Our starting design is a nanobody set against a DUF465 domain-containing protein from a Bdellovibrionales bacterium. Every structure here is modelled, and every change in binding is a prediction, with no measurement behind it.

The target: MSDSEHDLVSEFPEFRDKIHDLKVTDGHFRALFERYHEVNKLVMAAEHRTQPMSEEEEGKLRKERMQLKDDLYSILTTESS

The starting nanobody: QVKLEESGGGLVQAGGSLRLSCAASGSTSSINRMGWFRQAPGKEREFVADISIALGFTYYADSVKGRFTIYRDNYKNTVYLQMNSLKPEDTAVYYCNALIRGEPGRYWGQGTQVTVSS

Modelled complex:
Amino acid sequence: MSDSEHDLVSEFPEFRDKIHDLKVTDGHFRALFERYHEVNKLVMAAEHRTQPMSEEEEGKLRKERMQLKDDLYSILTTESS
Amino acid sequence: QVKLEESGGGLVQAGGSLRLSCAASGSTSSINRMGWFRQAPGKEREFVADISIALGFTYYADSVKGRFTIYRDNYKNTVYLQMNSLKPEDTAVYYCNALIRGEPGRYWGQGTQVTVSS
């Protein structure tokens, strides 16, 4: 089970089923989701591990994570109304 | 409201190149991401490439990696898709797409036809 599924589902629990569906059926959503997962792992590794990362690099990754979350939300809300 | 206008499509021989443009107008300061999808006859619309407008990160479908390049001109609110080494299977209507910060859904252009002859 992917850690990134749990992260995004934790943020948007009302979209649990749609997240699972779009990961399989929407290549754009899947690409953004996979990048969100990768970026989240890098940021968490910088916080918890001995792998050094510059403050500038970490800041860019945190901004990318935020933007990806917003983009994923925009896609998730297309059919919710 | 954001409006997207594609241009640059046409007929080209296999191995050739084209550059597509997508100009955004209207309330463009809130555009988070712009990119390209394509739809060939009898097939589902598929993702091609996109770019994070503020951050510049690019993403590509596997089928176009190494051949297509997406880039932007922030001053003109325009994104470009440089398509090199074109193949007949790249034939499709290409649609510009935008995601708006804080808004649901996707914004689409009208599409531009790309035809690659063998």

We number each chain sequentially, with no antibody scheme. The nanobody lies across a mostly helical surface. Its CDR1 meets target D71 through N32 and R33, and CDR2 reaches target R35, K63, E64 and Q67. CDR3 runs along target S74, I75 and T77, with its R106 forming a salt bridge to target D26. Nanobody F37, F47, D50 and R106 gather around target H28.

Each mutant is built on, and compared with, the best design so far, which we call the template.

## Positions 52 and 106

With S52->H + R106->T, predicted binding is far weaker. In the template, S52 hydrogen-bonds to target Q67, while R106 engages target D26, H28 and I75. Threonine lacks arginine's reach and charge, and histidine may crowd the serine's site. The mutant cannot be placed reliably, so both explanations are inferences.

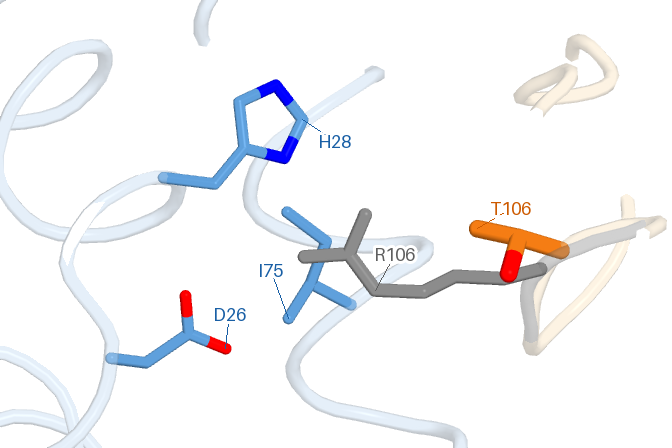
R106->T is laid onto the template's pose near target D26, H28 and I75, with the old side chain gray, the new one orange and target residues blue. Here and below, any dashes link polar atoms that lie close in one sampled model; a bond that most other predictions lack is treated as absent in the text.

## Positions 33 and 59

Next is R33->K + Y59->I, and computed binding goes down. Lysine keeps the salt bridge to target D71 but loses arginine's packing on target L32. Isoleucine trades tyrosine's hydrogen bond with target E64 for packing on target A31, L32 and L68. The pose also shifts, and we cannot separate the two mutations' effects.

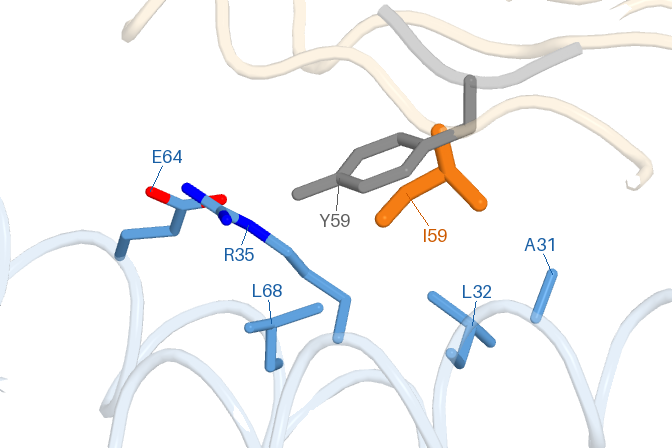
Y59->I is shown with target A31, L32, R35, E64 and L68.

## Position 50

D50->S, in CDR2, makes predicted binding stronger. Both side chains hydrogen-bond to target H28, but serine also packs against it. A small, neutral group probably suits this enclosed spot better than a carboxylate, which is costly to strip of water. S50 enters the template.

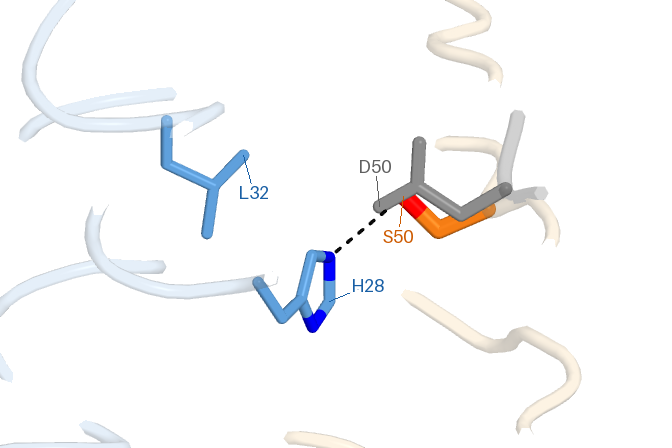
D50->S appears beside target H28 and L32.

## Positions 57 and 101

For F57->W + R101->E, computed binding drops sharply. The template's F57 lies against target K60, K63 and E64, while R101 only grazes target D70 and S74. Tryptophan may be too bulky, and glutamate could repel D70, but there is no dependable model of the complex to check.

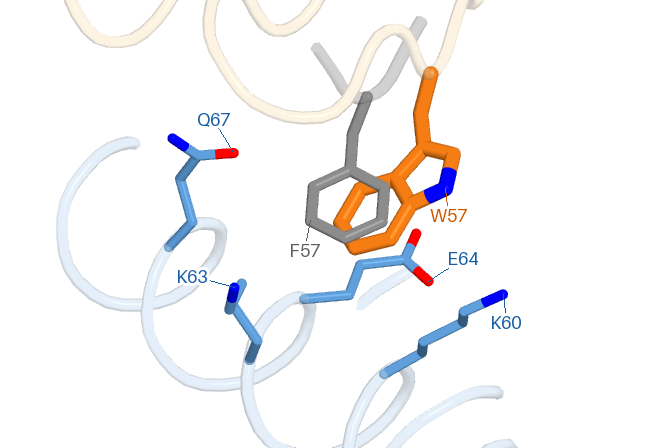
F57->W is drawn among target K60, K63, E64 and Q67.

## Position 32

N32->Y, in CDR1, gives weaker predicted binding. The template's asparagine hydrogen-bonds to target S74, whereas tyrosine only packs against target D71 and S74. Nanobody I100 also loses its backbone hydrogen bond to S74, and F37 its packing on target H28. The large ring seems to unsettle a polar patch.

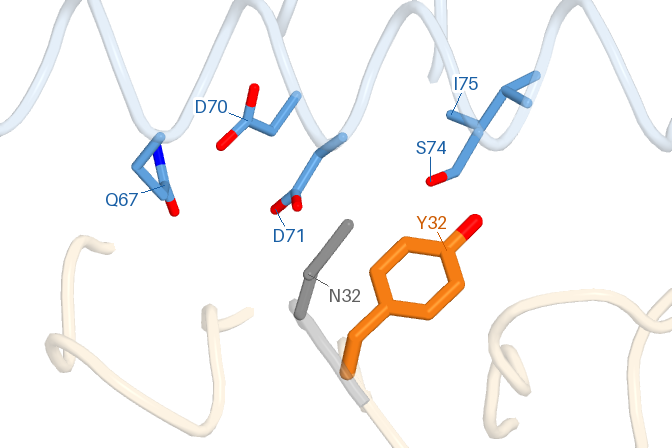
N32->Y is shown near target Q67, D71 and S74.

## Positions 59 and 104

When we make Y59->V + P104->S, computed binding goes up. Valine gives up tyrosine's contacts with target E64 and L68 but packs on target A31, L32 and R35, and nanobody F47 gains contact with target G27 and A31. A compact hydrophobe may let the surfaces sit closer. Position 104 stays at the fringe, near target T77, though removing proline could relax CDR3. We carry both forward, with the credit undivided.

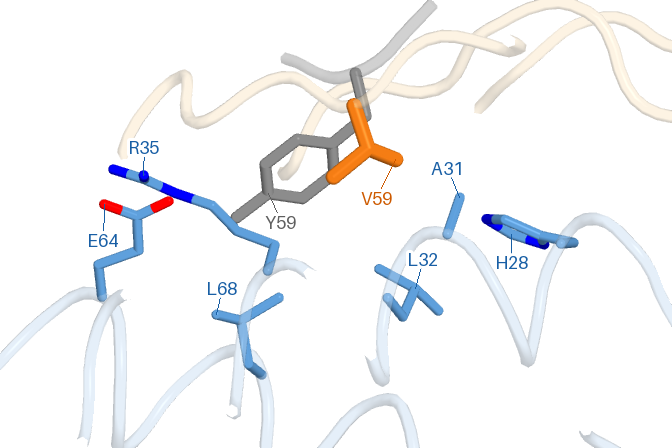
Y59->V is shown with target A31, L32, R35 and E64.

## Positions 97 and 99

Predicted binding is stronger with N97->F + L99->K, both in CDR3. N97 has no lasting contact, whereas phenylalanine packs on target H28. Lysine exchanges leucine's packing on target D71, S74 and I75 for a hydrogen bond to target T78 and a salt bridge to target E79. Nanobody S104 now hydrogen-bonds to T78's backbone.

These gains apparently outweigh lost packing by nanobody R33 and the approach of nanobody D62 to the like-charged target E34. The pair joins the template together.

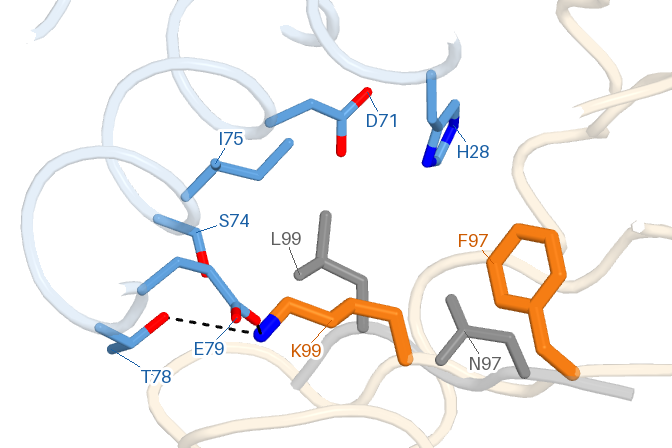
N97->F + L99->K is drawn with target H28, D71, I75, T78 and E79.

## Positions 33 and 57

R33->K + F57->Y sends computed binding far down. In the template, R33 forms a salt bridge with target D71, and F57 rests on target K60, K63, E64 and Q67. Lysine's tip offers fewer ways to hydrogen-bond, and tyrosine's hydroxyl needs room and a partner. Either might matter, but the mutant's placement is too uncertain to tell.

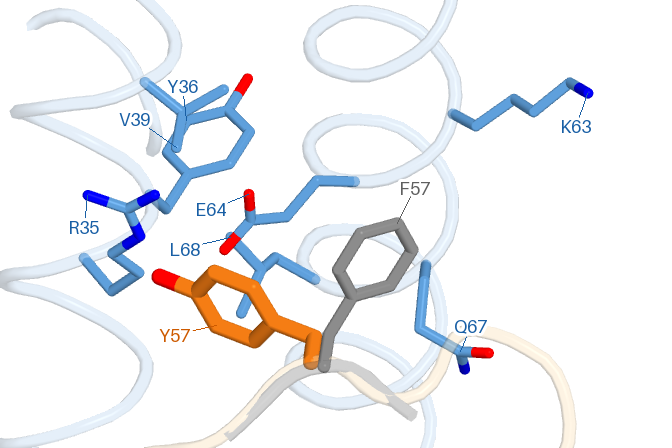
F57->Y is overlaid on the template's pose near target R35, K63, E64 and Q67.

## Positions 57 and 102

With F57->Q + G102->I, predicted binding is much weaker. Glutamine hydrogen-bonds to target E64 and packs on E64 and L68, but loses the ring's contacts with target K60, K63 and Q67. Isoleucine finds no stable partner where glycine brushes target S74 and T78. Nanobody K99 also loses its salt bridge to target E79, so the damage may lie in either loop.

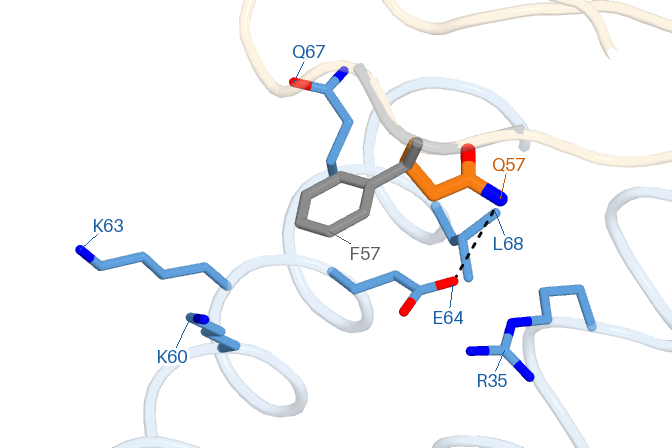
F57->Q is shown among target K60, K63, E64, Q67 and L68.

## Positions 50 and 52

Computed binding goes down for S50->D + S52->T. Aspartate keeps the hydrogen bond to target H28 but loses the packing, while threonine touches target Q67 much as serine does. The link from nanobody K99 to target E79 also breaks. Given the earlier single mutation at 50, aspartate is the likelier cause.

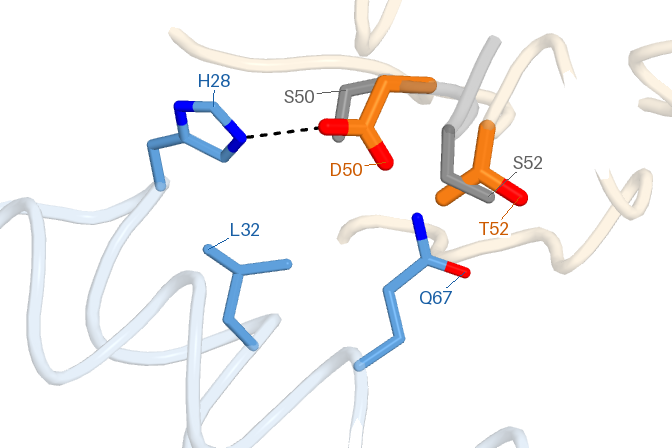
S50->D + S52->T appears with target H28, L32 and Q67.

## Position 101

R101->K leaves predicted binding about the same. Arginine only skims target Q67, D70 and S74, and lysine skims the last two. The charge is preserved and there is little contact to lose. The template keeps R101.

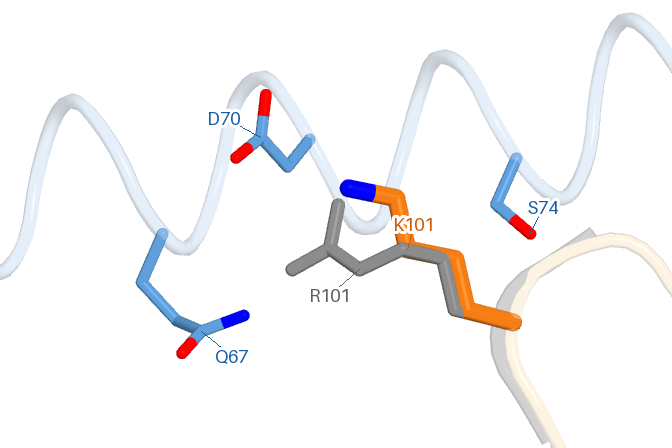
R101->K is drawn near target Q67, D70 and S74.

## Positions 33 and 103

For R33->K + E103->L, predicted binding is far weaker, and no trustworthy pose emerges. The template's R33 pairs with target D71, while E103 hardly reaches target T78. Every mutant carrying K33 has lost ground, which suggests arginine matters here, although each has a second mutation.

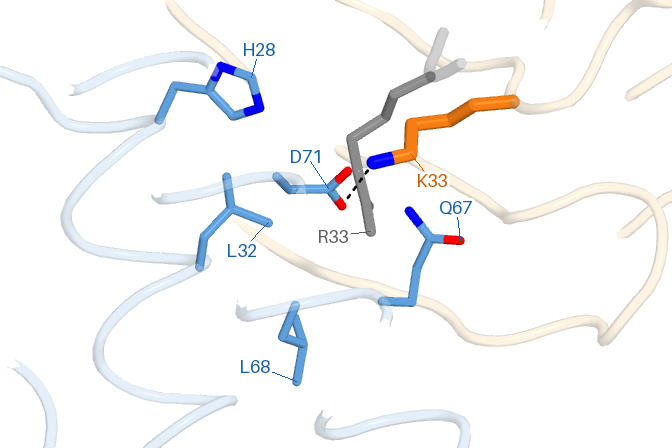
R33->K is shown with target H28, L32, Q67 and D71.

## Positions 57 and 59

F57->Y + V59->T brings a steep fall in computed binding. Each mutation introduces a hydroxyl into a nonpolar side chain: one that rests on target K60, K63, E64 and Q67, and one that packs on target A31, L32 and R35. Burying unpartnered hydroxyls could be costly, but without a reliable pose that remains conjecture.

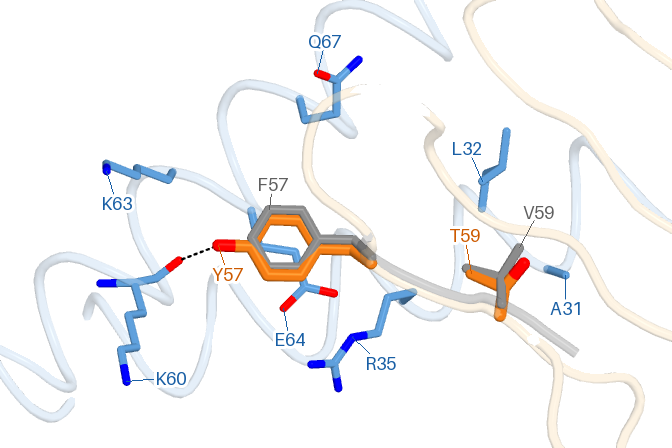
F57->Y + V59->T is drawn with target A31, L32, R35, K63, E64 and Q67.

## Position 101 again

With R101->H, computed binding is essentially unchanged. Histidine, like arginine, makes only glancing contact with target D70 and S74. It is shorter and mostly neutral, so a full positive charge seems dispensable here in this template. R101 stays.

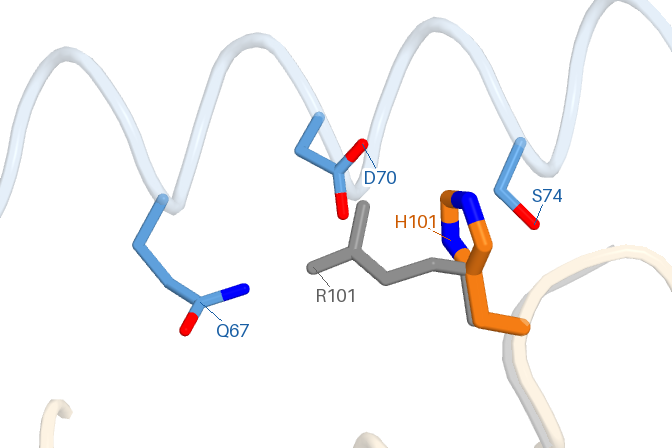
R101->H appears near target Q67, D70 and S74.

## Positions 57 and 106

Predicted binding is much weaker after F57->R + R106->S. Arginine puts a positive charge where the ring lies against target K60 and K63, and serine cannot replace R106's salt bridge to target D26. Both are plausible costs, though the mutant settles into no convincing position.

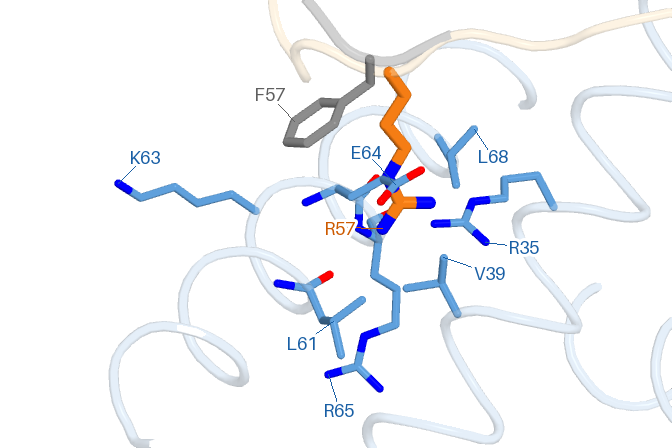
F57->R is superimposed on the template's pose near target R35, K63, E64 and R65.

## Position 102

G102->K makes computed binding go up. Glycine brushes target S74 and T78, and lysine only T78, so its own contacts do not explain the gain. Elsewhere, nanobody R33 packs on target D71, the backbone of R101 hydrogen-bonds to target S74, and R106 gains a salt bridge to target E79. Lysine may steady the loop or complement the nearby acidic surface. K102 joins the template.

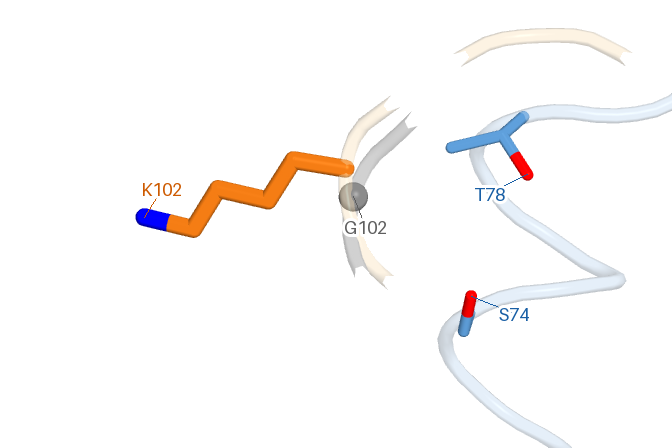
G102->K is shown beside target S74 and T78.

## Positions 99 and 104

With K99->Q + S104->Q, computed binding falls a long way. Q99 hydrogen-bonds to target S74 but gives up lysine's hold on target T78 and E79, salt bridge included. Q104 loses serine's hydrogen bond to the T78 backbone, and nanobody R101 loses its own to S74. Together, the mutations appear to loosen CDR3's grip.

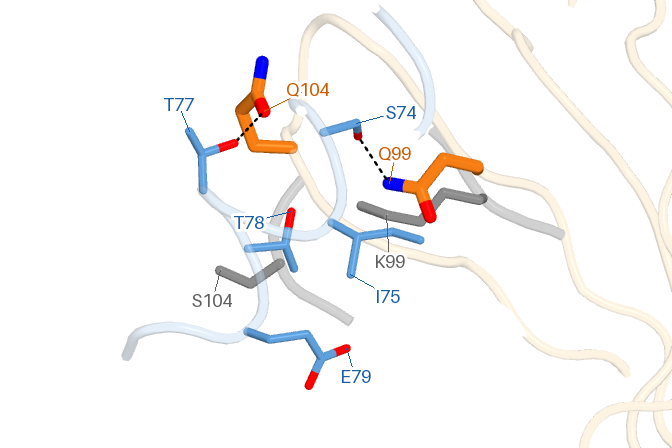
K99->Q + S104->Q is drawn with target S74, T77, T78 and E79.

## Position 104

S104->T makes no appreciable difference to predicted binding. Threonine loses the hydrogen bond to the backbone of target T78, but nanobody G105 forms a backbone-to-backbone bond there, perhaps compensating. The template retains serine.

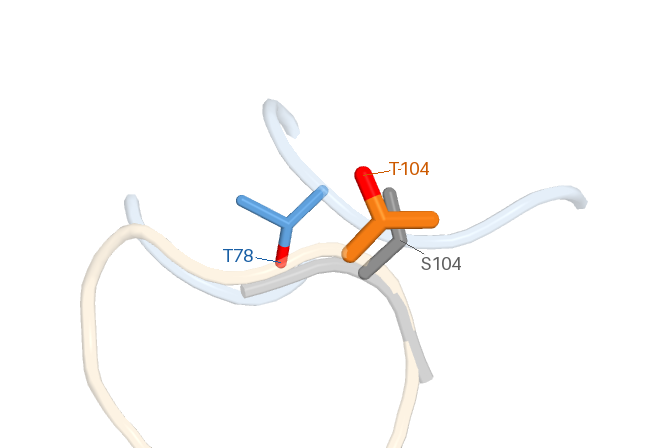
S104->T appears next to target T78.

## Positions 50 and 58

S50->Q + T58->Y weakens predicted binding. Glutamine hydrogen-bonds to target H28 and D71, but both position 50 and nanobody F97 stop packing on H28, and nanobody N32 loses its bond to D71. Tyrosine, like threonine, scarcely meets target E64. The longer side chain at 50 probably disturbs its neighbours, though it is not tested alone.

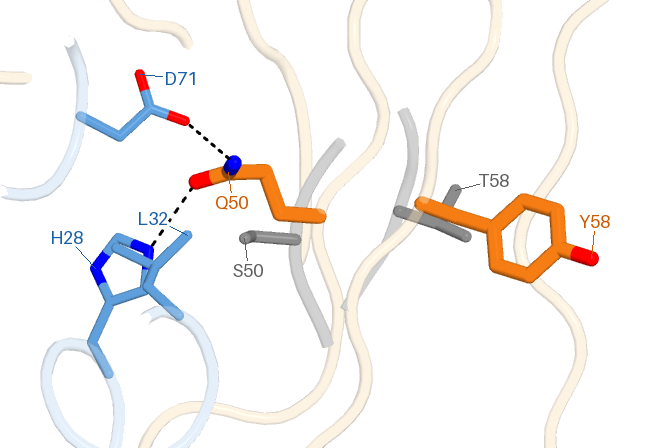
S50->Q + T58->Y is shown with target H28, L32 and D71.

## What this target wants

The best design carries D50->S + Y59->V + N97->F + L99->K + G102->K + P104->S. Its predicted binding is far stronger than the starting design's, and its interface is modelled with confidence.

Its sequence: QVKLEESGGGLVQAGGSLRLSCAASGSTSSINRMGWFRQAPGKEREFVASISIALGFTVYADSVKGRFTIYRDNYKNTVYLQMNSLKPEDTAVYYCFAKIRKESGRYWGQGTQVTVSS

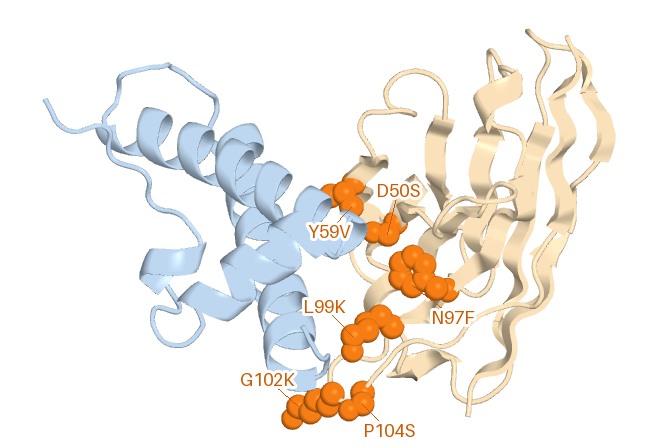
The whole final complex is shown with the target pale blue, the nanobody pale orange and the side chains that differ from the start as orange spheres.

The predictions favor enclosing target H28 with the nanobody's aromatic F37, F47 and F97, plus a small, neutral serine at 50. Beside these, compact V59 covers target A31, L32 and R35, and F57 lies on target K63, E64 and Q67.

They also favor positive side chains facing the target's acids: R33 with D71, K99 with E79, and R106 with both D26 and E79. Nanobody N32 adds a hydrogen bond to target D71, and lysine at 102 seems to help indirectly. Nanobody R101 ends up paired with target D70, although lysine and histidine do about as well in an earlier template. Position 104 accepts serine or threonine.

The predictions argue against tyrosine at nanobody position 32 and against aspartate, and probably glutamine, at 50. They also discourage replacing nanobody R33, F57, K99 or R106, though that evidence comes entirely from paired mutations.